Redesigning a minibinder against serine acetyltransferase

The target is serine acetyltransferase from Solirubrobacterales: MSGTSALVALRADVRRYAPRELLTEPALWAIAVYRLGRFTLELPRPVRLALFPVYGALHLAVSLLTGISIPKSAEIGPGLRIFHFGGIIIHPASRMGANVTMGHGVTLGVREHRDGAPVIEDDVVLSAYAQVLGGVRVGRGAKVGAMTVVLDDVPAGATVAGIPARVVGRRDRTADPAEQF

The starting minibinder is: DDDDDELDEEFNDEWDEMNEQLLHDAMAILADPDHSLLDNLRRVIFLHFRYTIDFYVDFFRRR

Co-folded model of the target and the binder:
């Protein structure tokens, strides 16, 4: 996230959703609470400390209701789009760029013997149940196929699939991205 | 100020850690079939309150 404004990022997130989805999509509620958490970090310490319990309550509620846990320490660029809900776990040290799209069941986590948490670059698509583990970089515009386990870096623009992930193509010109979720 | 930034980072990291434990414990409470949903929700609200107070007391007592 390049700017200081969680509100600018949230507005970009909201623009990824149709107007009718704004009240009915659980993922947007989880994203909004995440951005509130980021917003609290921008505030003066006395205000921040007073708001942390409120944020905590909201984070707990949205995590339990949606199955989406996005901690405030994860740095996520604007325009996050999540399809569906449930089973989404993002490690606090994770970094994601702008306009990332993900399905349900996605894990961004750490693993033994590979320091760090995942770095997801701009415009990456993480299909349902993609598991990205360790300090790997998923390059700009890459697509991670459904149920794929990423244990090594993914080149920009590549499509990867399998366990462990392997490159299976480049730029999917014919696929409808919405149907992959 | 470098000292303030380090304290804020430590606070934020520990807060996230506490929240993950709280979420885990809250899920266990809500899965308890021996209590009503309303009773389990009250237990989770109390747990959040307890975790929050204990966190602030412990963090600032160590400083």
């Amino acid at each position: 996230m390049s700017g200081t404004s969680a509100l600018v990022a949230l507005r970009a997130d909201v623009r990824r959703y149709a107007p009718r989805e704004l009240l009915t999509e659980p993922a947007l509620w989880a994203i909004a609470v995440y951005r509130l958490g980021r917003f609290t970090l921008e505030l003066p310490r006395p205000v921040r400390l007073a708001l942390f319990p409120v944020y905590g309550a909201l984070h707990l509620a949205v995590s339990l209701l949606t199955g989406i846990s996005i901690p405030k320490s994860a740095e996520i660029g604007p325009g996050l789009r999540i399809f569906h809900f449930g089973g989404i776990i993002i490690h606090p040290a994770s970094r994601m760029g702008a306009n990332v799209t993900m399905g349900h069941g996605v894990t961004l986590g750490v693993r033994e013997h590979r320091d760090g948490a995942p770095v997801i670059e701009d415009d990456v698509v993480l299909s349902a149940y993609a598991q990205v583990l360790g300090g790997v970089r998923v390059g700009r515009g890459a697509k991670v196929g459904a149920m794929t386990v990423v244990l090594d870096d993914v080149p920009a623009g590549a499509t990867v699939a399998g366990i462990p992930a392997r490159v299976v193509g480049r730029r999917d010109r014919t696929a409808d991205p919405a149907e992959q979720f | 100020d470098d000292d303030d930034d380090e304290l804020d980072e430590e606070f934020n990291d520990e807060w996230d850690e506490m929240n993950e434990q709280l979420l885990h414990d809250a899920m266990a409470i809500l899965a308890d079939p021996d209590h009503s949903l309303l009773d389990n929700l009250r237990r989770v609200i109390f747990l959040h309150f307890r975790y929050t107070i204990d966190f602030y007391v412990d963090f600032f007592r160590r400083r």

All structures and binding changes here are computed, and none has been checked by measurement.

Step 1. What does His48Phe do? In the binder's second helix, His48 hydrogen-bonds to the backbone of target Pro53 and rests against Gly56 and Ala57.

Prediction: Computed binding goes up, and this becomes the working design. Phe48 gives up the hydrogen bond but covers target Pro53, Gly56, Ala57 and Leu60. This nonpolar stretch of helix probably suits a hydrophobic ring better than a polar one.

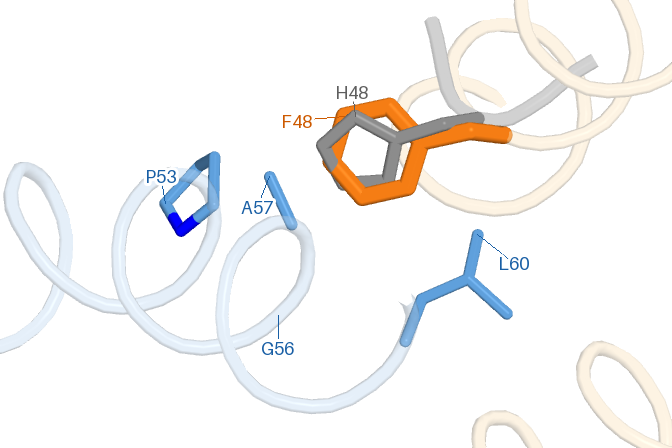
His48Phe, with the old side chain in gray, the new one in orange, and target Pro53, Gly56, Ala57 and Leu60 in blue. In every panel, a dashed line is a polar contact in that particular model; some don't hold up in repeat predictions, and the text doesn't count them.

Step 2. How does Asp13Tyr/Glu20Met fare? Both acids sit in the binder's first helix, Asp13 grazing target Ser73, and Glu20 grazing target His59, Ser69 and Pro71.

Prediction: Predicted affinity rises, and both substitutions are kept. Tyr13 and Met20 each settle against Pro92 in a target loop. Covering that proline's nonpolar ring may explain the gain, though neither substitution can be credited alone.

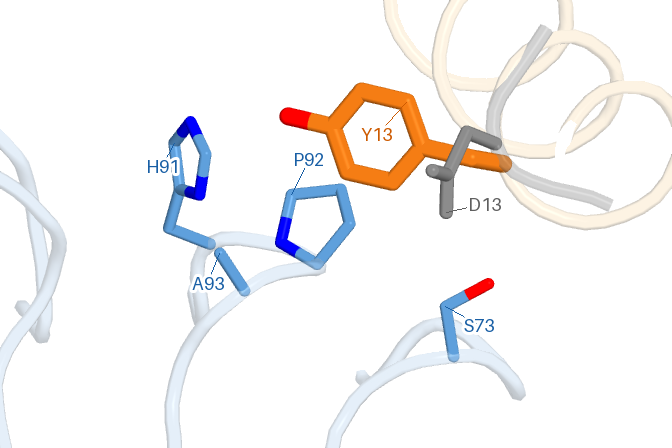
Asp13Tyr beside target Ser73, His91, Pro92 and Ala93.

Step 3. What about Asn12Gln? Asn12, in the first helix, touches target Leu41 and Phe52, while its backbone hydrogen-bonds to target Lys72 and Ser73.

Prediction: Predicted binding is essentially unchanged, so Asn12 stays. The longer amide reaches the same target residues, which suggests that its extra length adds little.

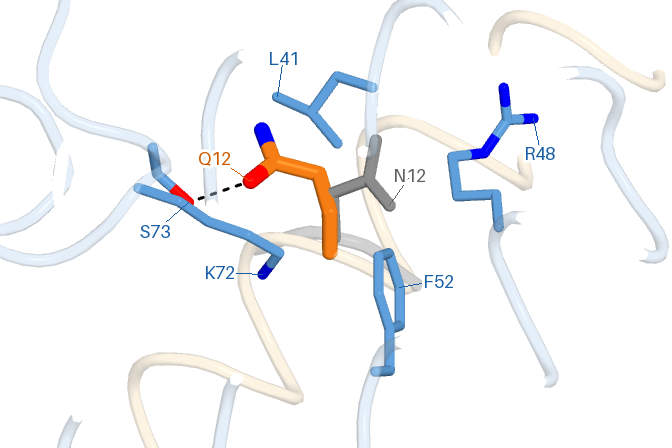
Asn12Gln with target Leu41, Phe52, Lys72 and Ser73.

Step 4. How does Leu23Phe compare? Farther along the same helix, Leu23 lies against target Ser63 and Leu64.

Prediction: The two rank about level, and Leu23 remains. Phenylalanine meets the same partners, so either hydrophobic side chain seems adequate.

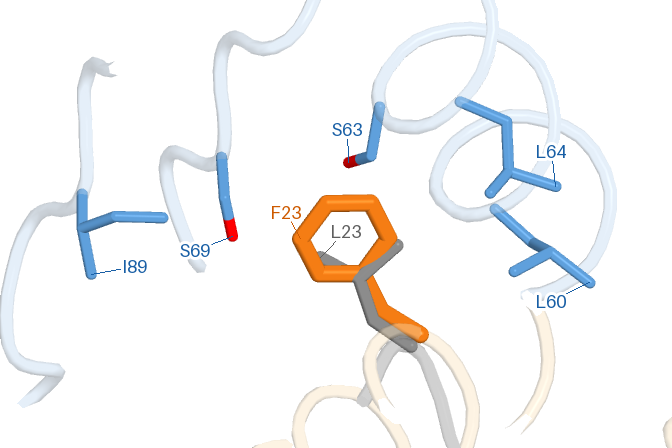
Leu23Phe near target Leu60, Ser63 and Leu64.

Step 5. What follows from Phe48Leu/Tyr56Lys in the second helix? Phe48 covers the target patch from Pro53 to Leu60, and Tyr56 touches target Pro53 while hydrogen-bonding to the backbone of Leu49.

Prediction: Predicted affinity falls steeply, and the pair is dropped. No reliable bound arrangement emerges, so there are no new contacts to read. Removing both rings and bringing a charge to a nonpolar surface could each contribute.

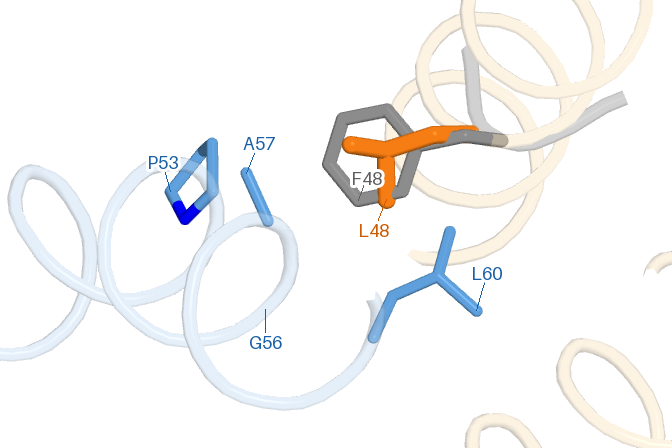
Phe48Leu with target Pro53, Gly56, Ala57 and Leu60.

Step 6. And Phe48His/Tyr56Phe? The starting contacts are the same: Phe48 on the nonpolar patch, and Tyr56 on target Pro53 and the Leu49 backbone.

Prediction: This pair ranks far lower and is discarded. His48 touches only target Gly56 and Ala57, while Phe56 still meets Pro53 but has no hydroxyl for the hydrogen bond. Step 1 suggests that histidine accounts for some of the loss, and the missing bond may add to it.

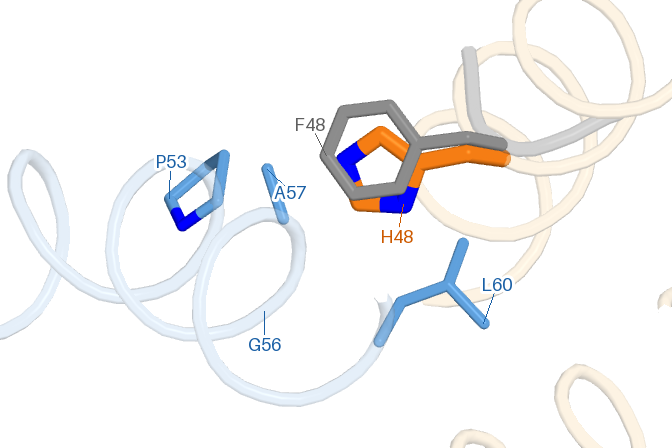
Phe48His with target Pro53, Gly56, Ala57 and Leu60.

Step 7. What is the effect of Met27Gln/Arg63Gln? Met27, in the first helix, just brushes target Leu64, and Arg63, at the binder's end, has no lasting contact.

Prediction: Predicted binding is improved, and both join the working design. The glutamines engage the target no more than their predecessors, although binder Asn12 now leans on target Lys72. The contacts offer no clear explanation.

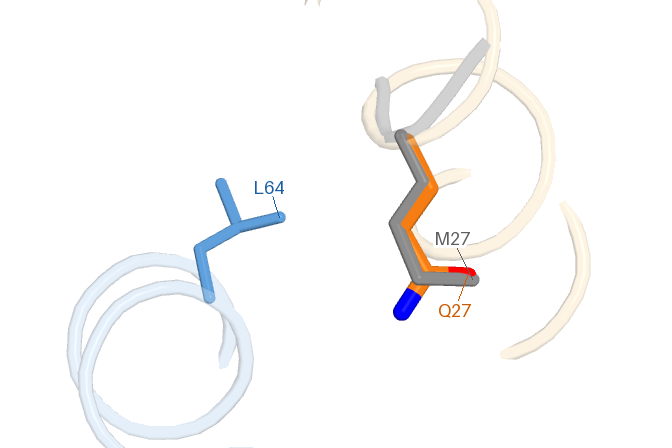
Met27Gln near target Leu64.

Step 8. Does Asn19Tyr make a difference? Midway along the first helix, Asn19 makes only glancing contact with target Tyr55, Gly56 and His59.

Prediction: Computed binding holds about steady, and Asn19 stays. Tyr19 lies against target His59 and Leu60, hydrogen-bonding to their backbones and to Ser63. However, binder Asn12 and Asp16 lose hydrogen bonds to target Lys72, and binder Trp15 leaves target Pro53, so gains and losses may cancel.

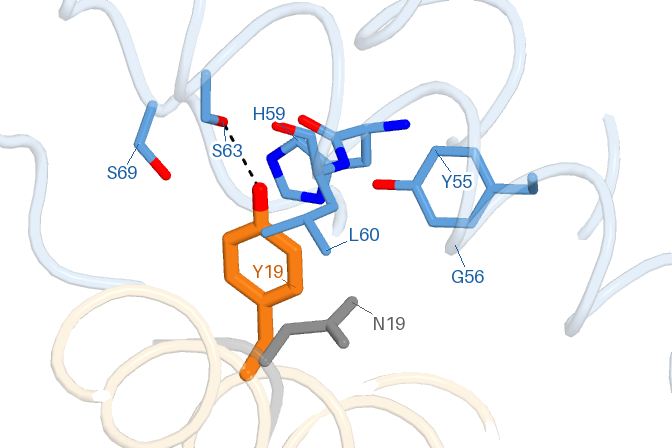
Asn19Tyr among target Tyr55, Gly56, His59, Leu60 and Ser63.

Step 9. Where does Tyr13Asp/Phe48Tyr land? Tyr13 rests on target Pro92, and Phe48 on target Pro53, Gly56, Ala57 and Leu60.

Prediction: It roughly ties with the working design and is not adopted. Asp13 lets go of Pro92, while Tyr48 hydrogen-bonds to the Pro53 backbone and keeps Ala57 and Leu60. The substitutions might offset each other, or both might matter little.

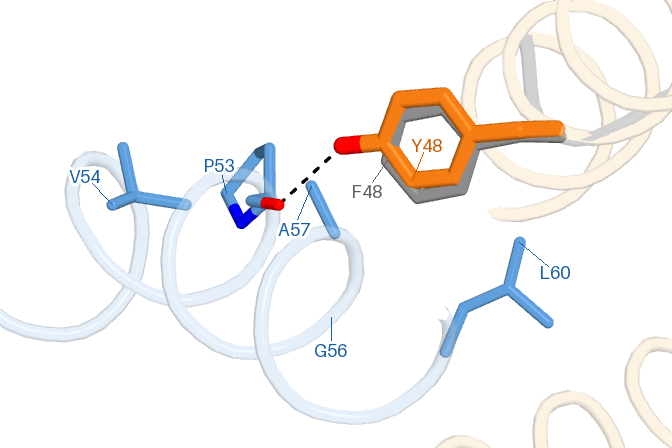
Phe48Tyr with target Pro53, Val54, Gly56, Ala57 and Leu60.

Step 10. What does Phe60Ile change? Late in the binder's second helix, Phe60 only skims target Leu49.

Prediction: Predicted affinity hardly moves, so Phe60 is retained. Isoleucine finds no stable contact, as might be expected at the edge of an interface.

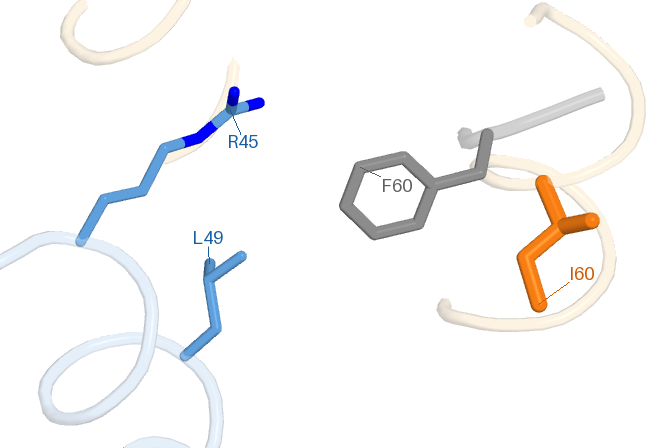
Phe60Ile near target Arg45 and Leu49.

Step 11. What happens with Asp16Met/Thr52Val? In the first helix, Asp16 touches target Pro71 and Pro92, forms a salt bridge with Lys72, and hydrogen-bonds to the Lys72 and Ser73 backbones and the Ser73 side chain. In the second, binder Thr52 sits against target Pro53.

Prediction: Computed binding goes down sharply, and the pair is rejected. The binder has no dependable modelled position on the target. Methionine cannot reproduce the aspartate's polar network, which is a plausible cause, but the valine may share responsibility.

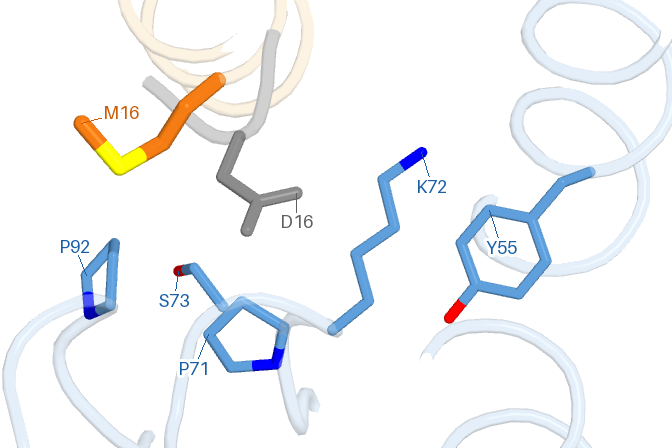
Asp16Met with target Pro71, Lys72, Ser73 and Pro92.

Step 12. How about Trp15Tyr? This first-helix tryptophan lies across target Phe52 and Pro53.

Prediction: Tyrosine is superior by the score and is carried forward. It stays against target Phe52 and adds a hydrogen bond to that residue's backbone. Pairing aromatic packing with a well-placed hydroxyl probably outweighs the lost Pro53 contact.

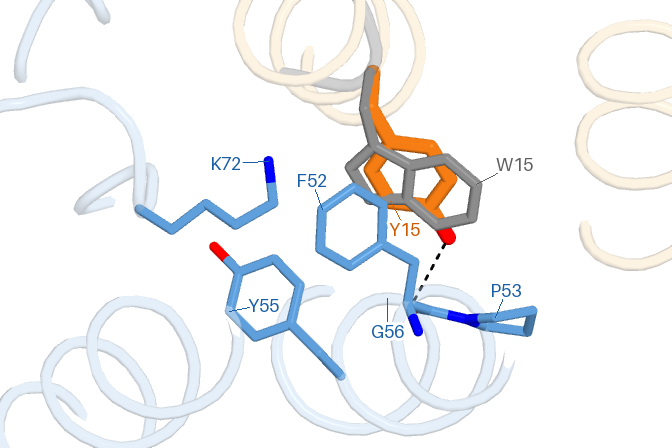
Trp15Tyr with target Phe52, Pro53, Tyr55, Gly56 and Lys72.

Step 13. What comes of Asp1His/Pro33Gly? Both positions are in binder loops, without persistent target contacts.

Prediction: Predicted binding is about the same, and neither is kept. The new residues also stay clear of the target, which likely explains the result.

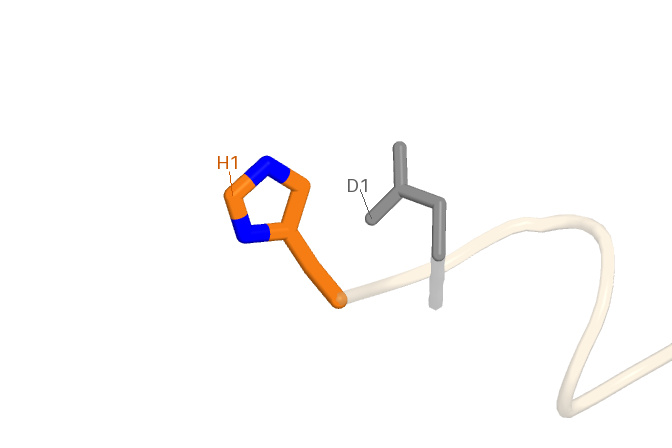
Asp1His, with the old binder overlaid on the new pose and no target residue near enough to draw.

Step 14. How does Tyr15Ala/Leu22Val perform? In the first helix, Tyr15 touches and hydrogen-bonds to target Phe52, and Leu22 meets target Leu60.

Prediction: The variant ranks lower and is set aside. Both smaller residues still reach their partners, but the tyrosine's hydrogen bond disappears, as does the one from binder Asn12 to target Lys72. Thinner packing and lost bonds probably both count, with each substitution's share unknown.

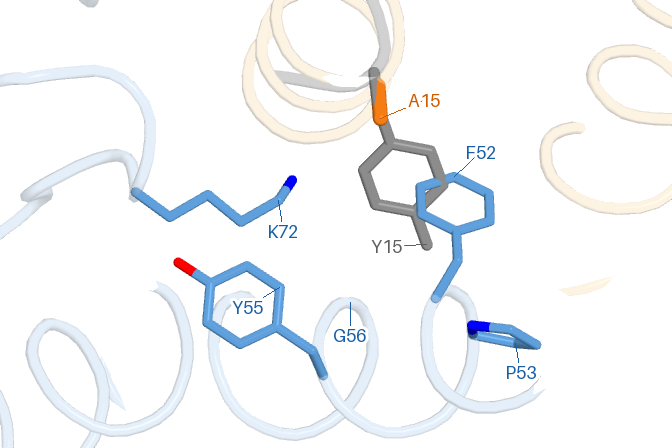
Tyr15Ala with target Phe52, Pro53, Tyr55, Gly56 and Lys72.

Step 15. What does Glu17Leu do? Glu17, in the first helix, has no regular partner on the target.

Prediction: Computed binding stays roughly level, and Glu17 remains. Leucine reaches target Pro92, but binder Tyr13, Asp16 and Met20 already touch it, perhaps leaving little to gain.

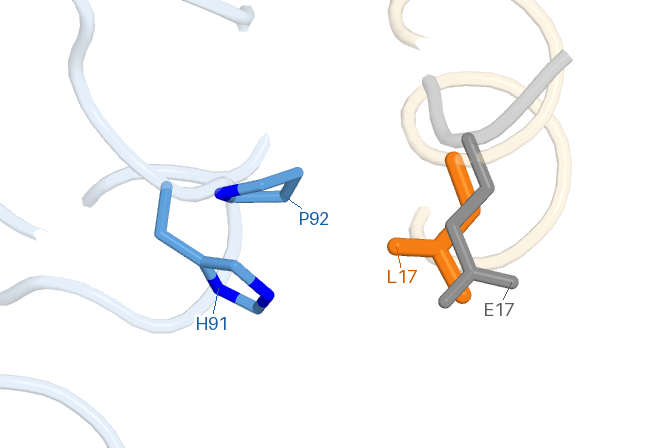
Glu17Leu beside target His91 and Pro92.

Step 16. What about Asp4Gln/Asn19Trp? Early in the first helix, Asp4 forms a salt bridge with target Arg45, while binder Asn19 lightly brushes target Tyr55, Gly56 and His59.

Prediction: The pair is inferior by the score and is left out. Trp19 hydrogen-bonds to the target's Gly56 backbone and presses against His59, Leu60 and Ser63, but Gln4 scarcely reaches Arg45. The lost salt bridge may be the cost, though the bulky tryptophan cannot be ruled out.

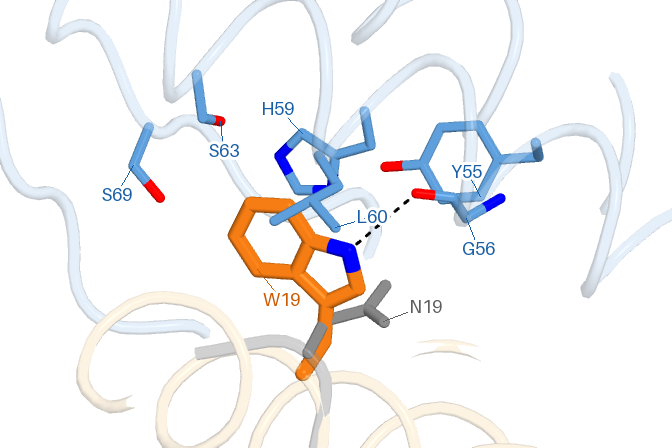
Asn19Trp among target Gly56, His59, Leu60 and Ser63.

Step 17. How does Leu7Ile fare? Leu7 sits in the first helix with no sustained target contact.

Prediction: Predicted binding is effectively unchanged, and Leu7 stays. Isoleucine does not engage the target either, so the change in shape seems immaterial.

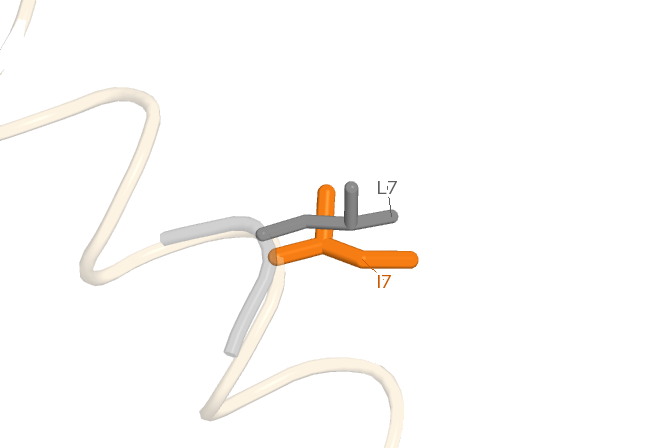
Leu7Ile, with no target residue near enough to draw.

The best design overall is the one from step 12, carrying Asp13Tyr/Trp15Tyr/Glu20Met/Met27Gln/His48Phe/Arg63Gln. It ranks far higher than the start, and its interface is predicted with confidence.

Its sequence is: DDDDDELDEEFNYEYDEMNMQLLHDAQAILADPDHSLLDNLRRVIFLFFRYTIDFYVDFFRRQ

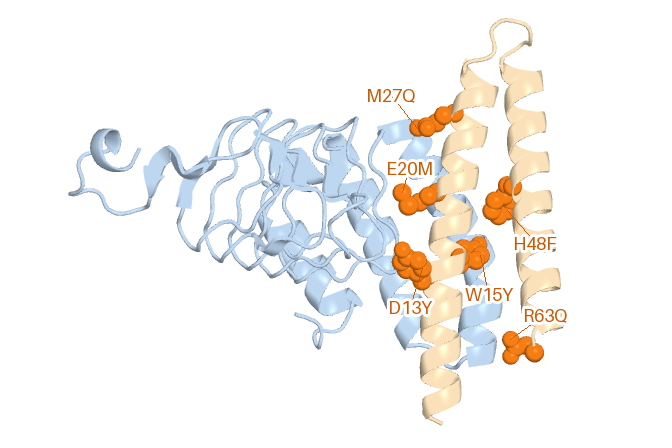
The final complex, with the target in pale blue, the binder in pale orange, and side chains that differ from the start as orange spheres.

Against this target, the predictions favor aromatic residues along its nonpolar helical face. That means phenylalanine at binder position 48, where tyrosine may also serve, and tyrosines at 15 and 56 that hydrogen-bond to the backbones of target Phe52 and Leu49. Binder Phe11 and Thr52 fill in nearby, while Leu22, Leu23, Ala26 and Leu30 cover the region around target Leu60 and Leu64.

The favored designs also keep acids opposite the target's positive charges: binder Asp4 and Asp8 at the target's Arg45 and Arg48 patch, and binder Asp16 at the loop bearing Lys72 and Ser73. Near target Pro92, they prefer Tyr13 and Met20, taken together, over acids. The predictions argue against shrinking the central aromatics, putting a charge at binder position 56 or removing the salt bridges, although these warnings all come from paired substitutions. Extra bulk at binder positions 19 or 23, or an added contact at 17, brings no predicted gain.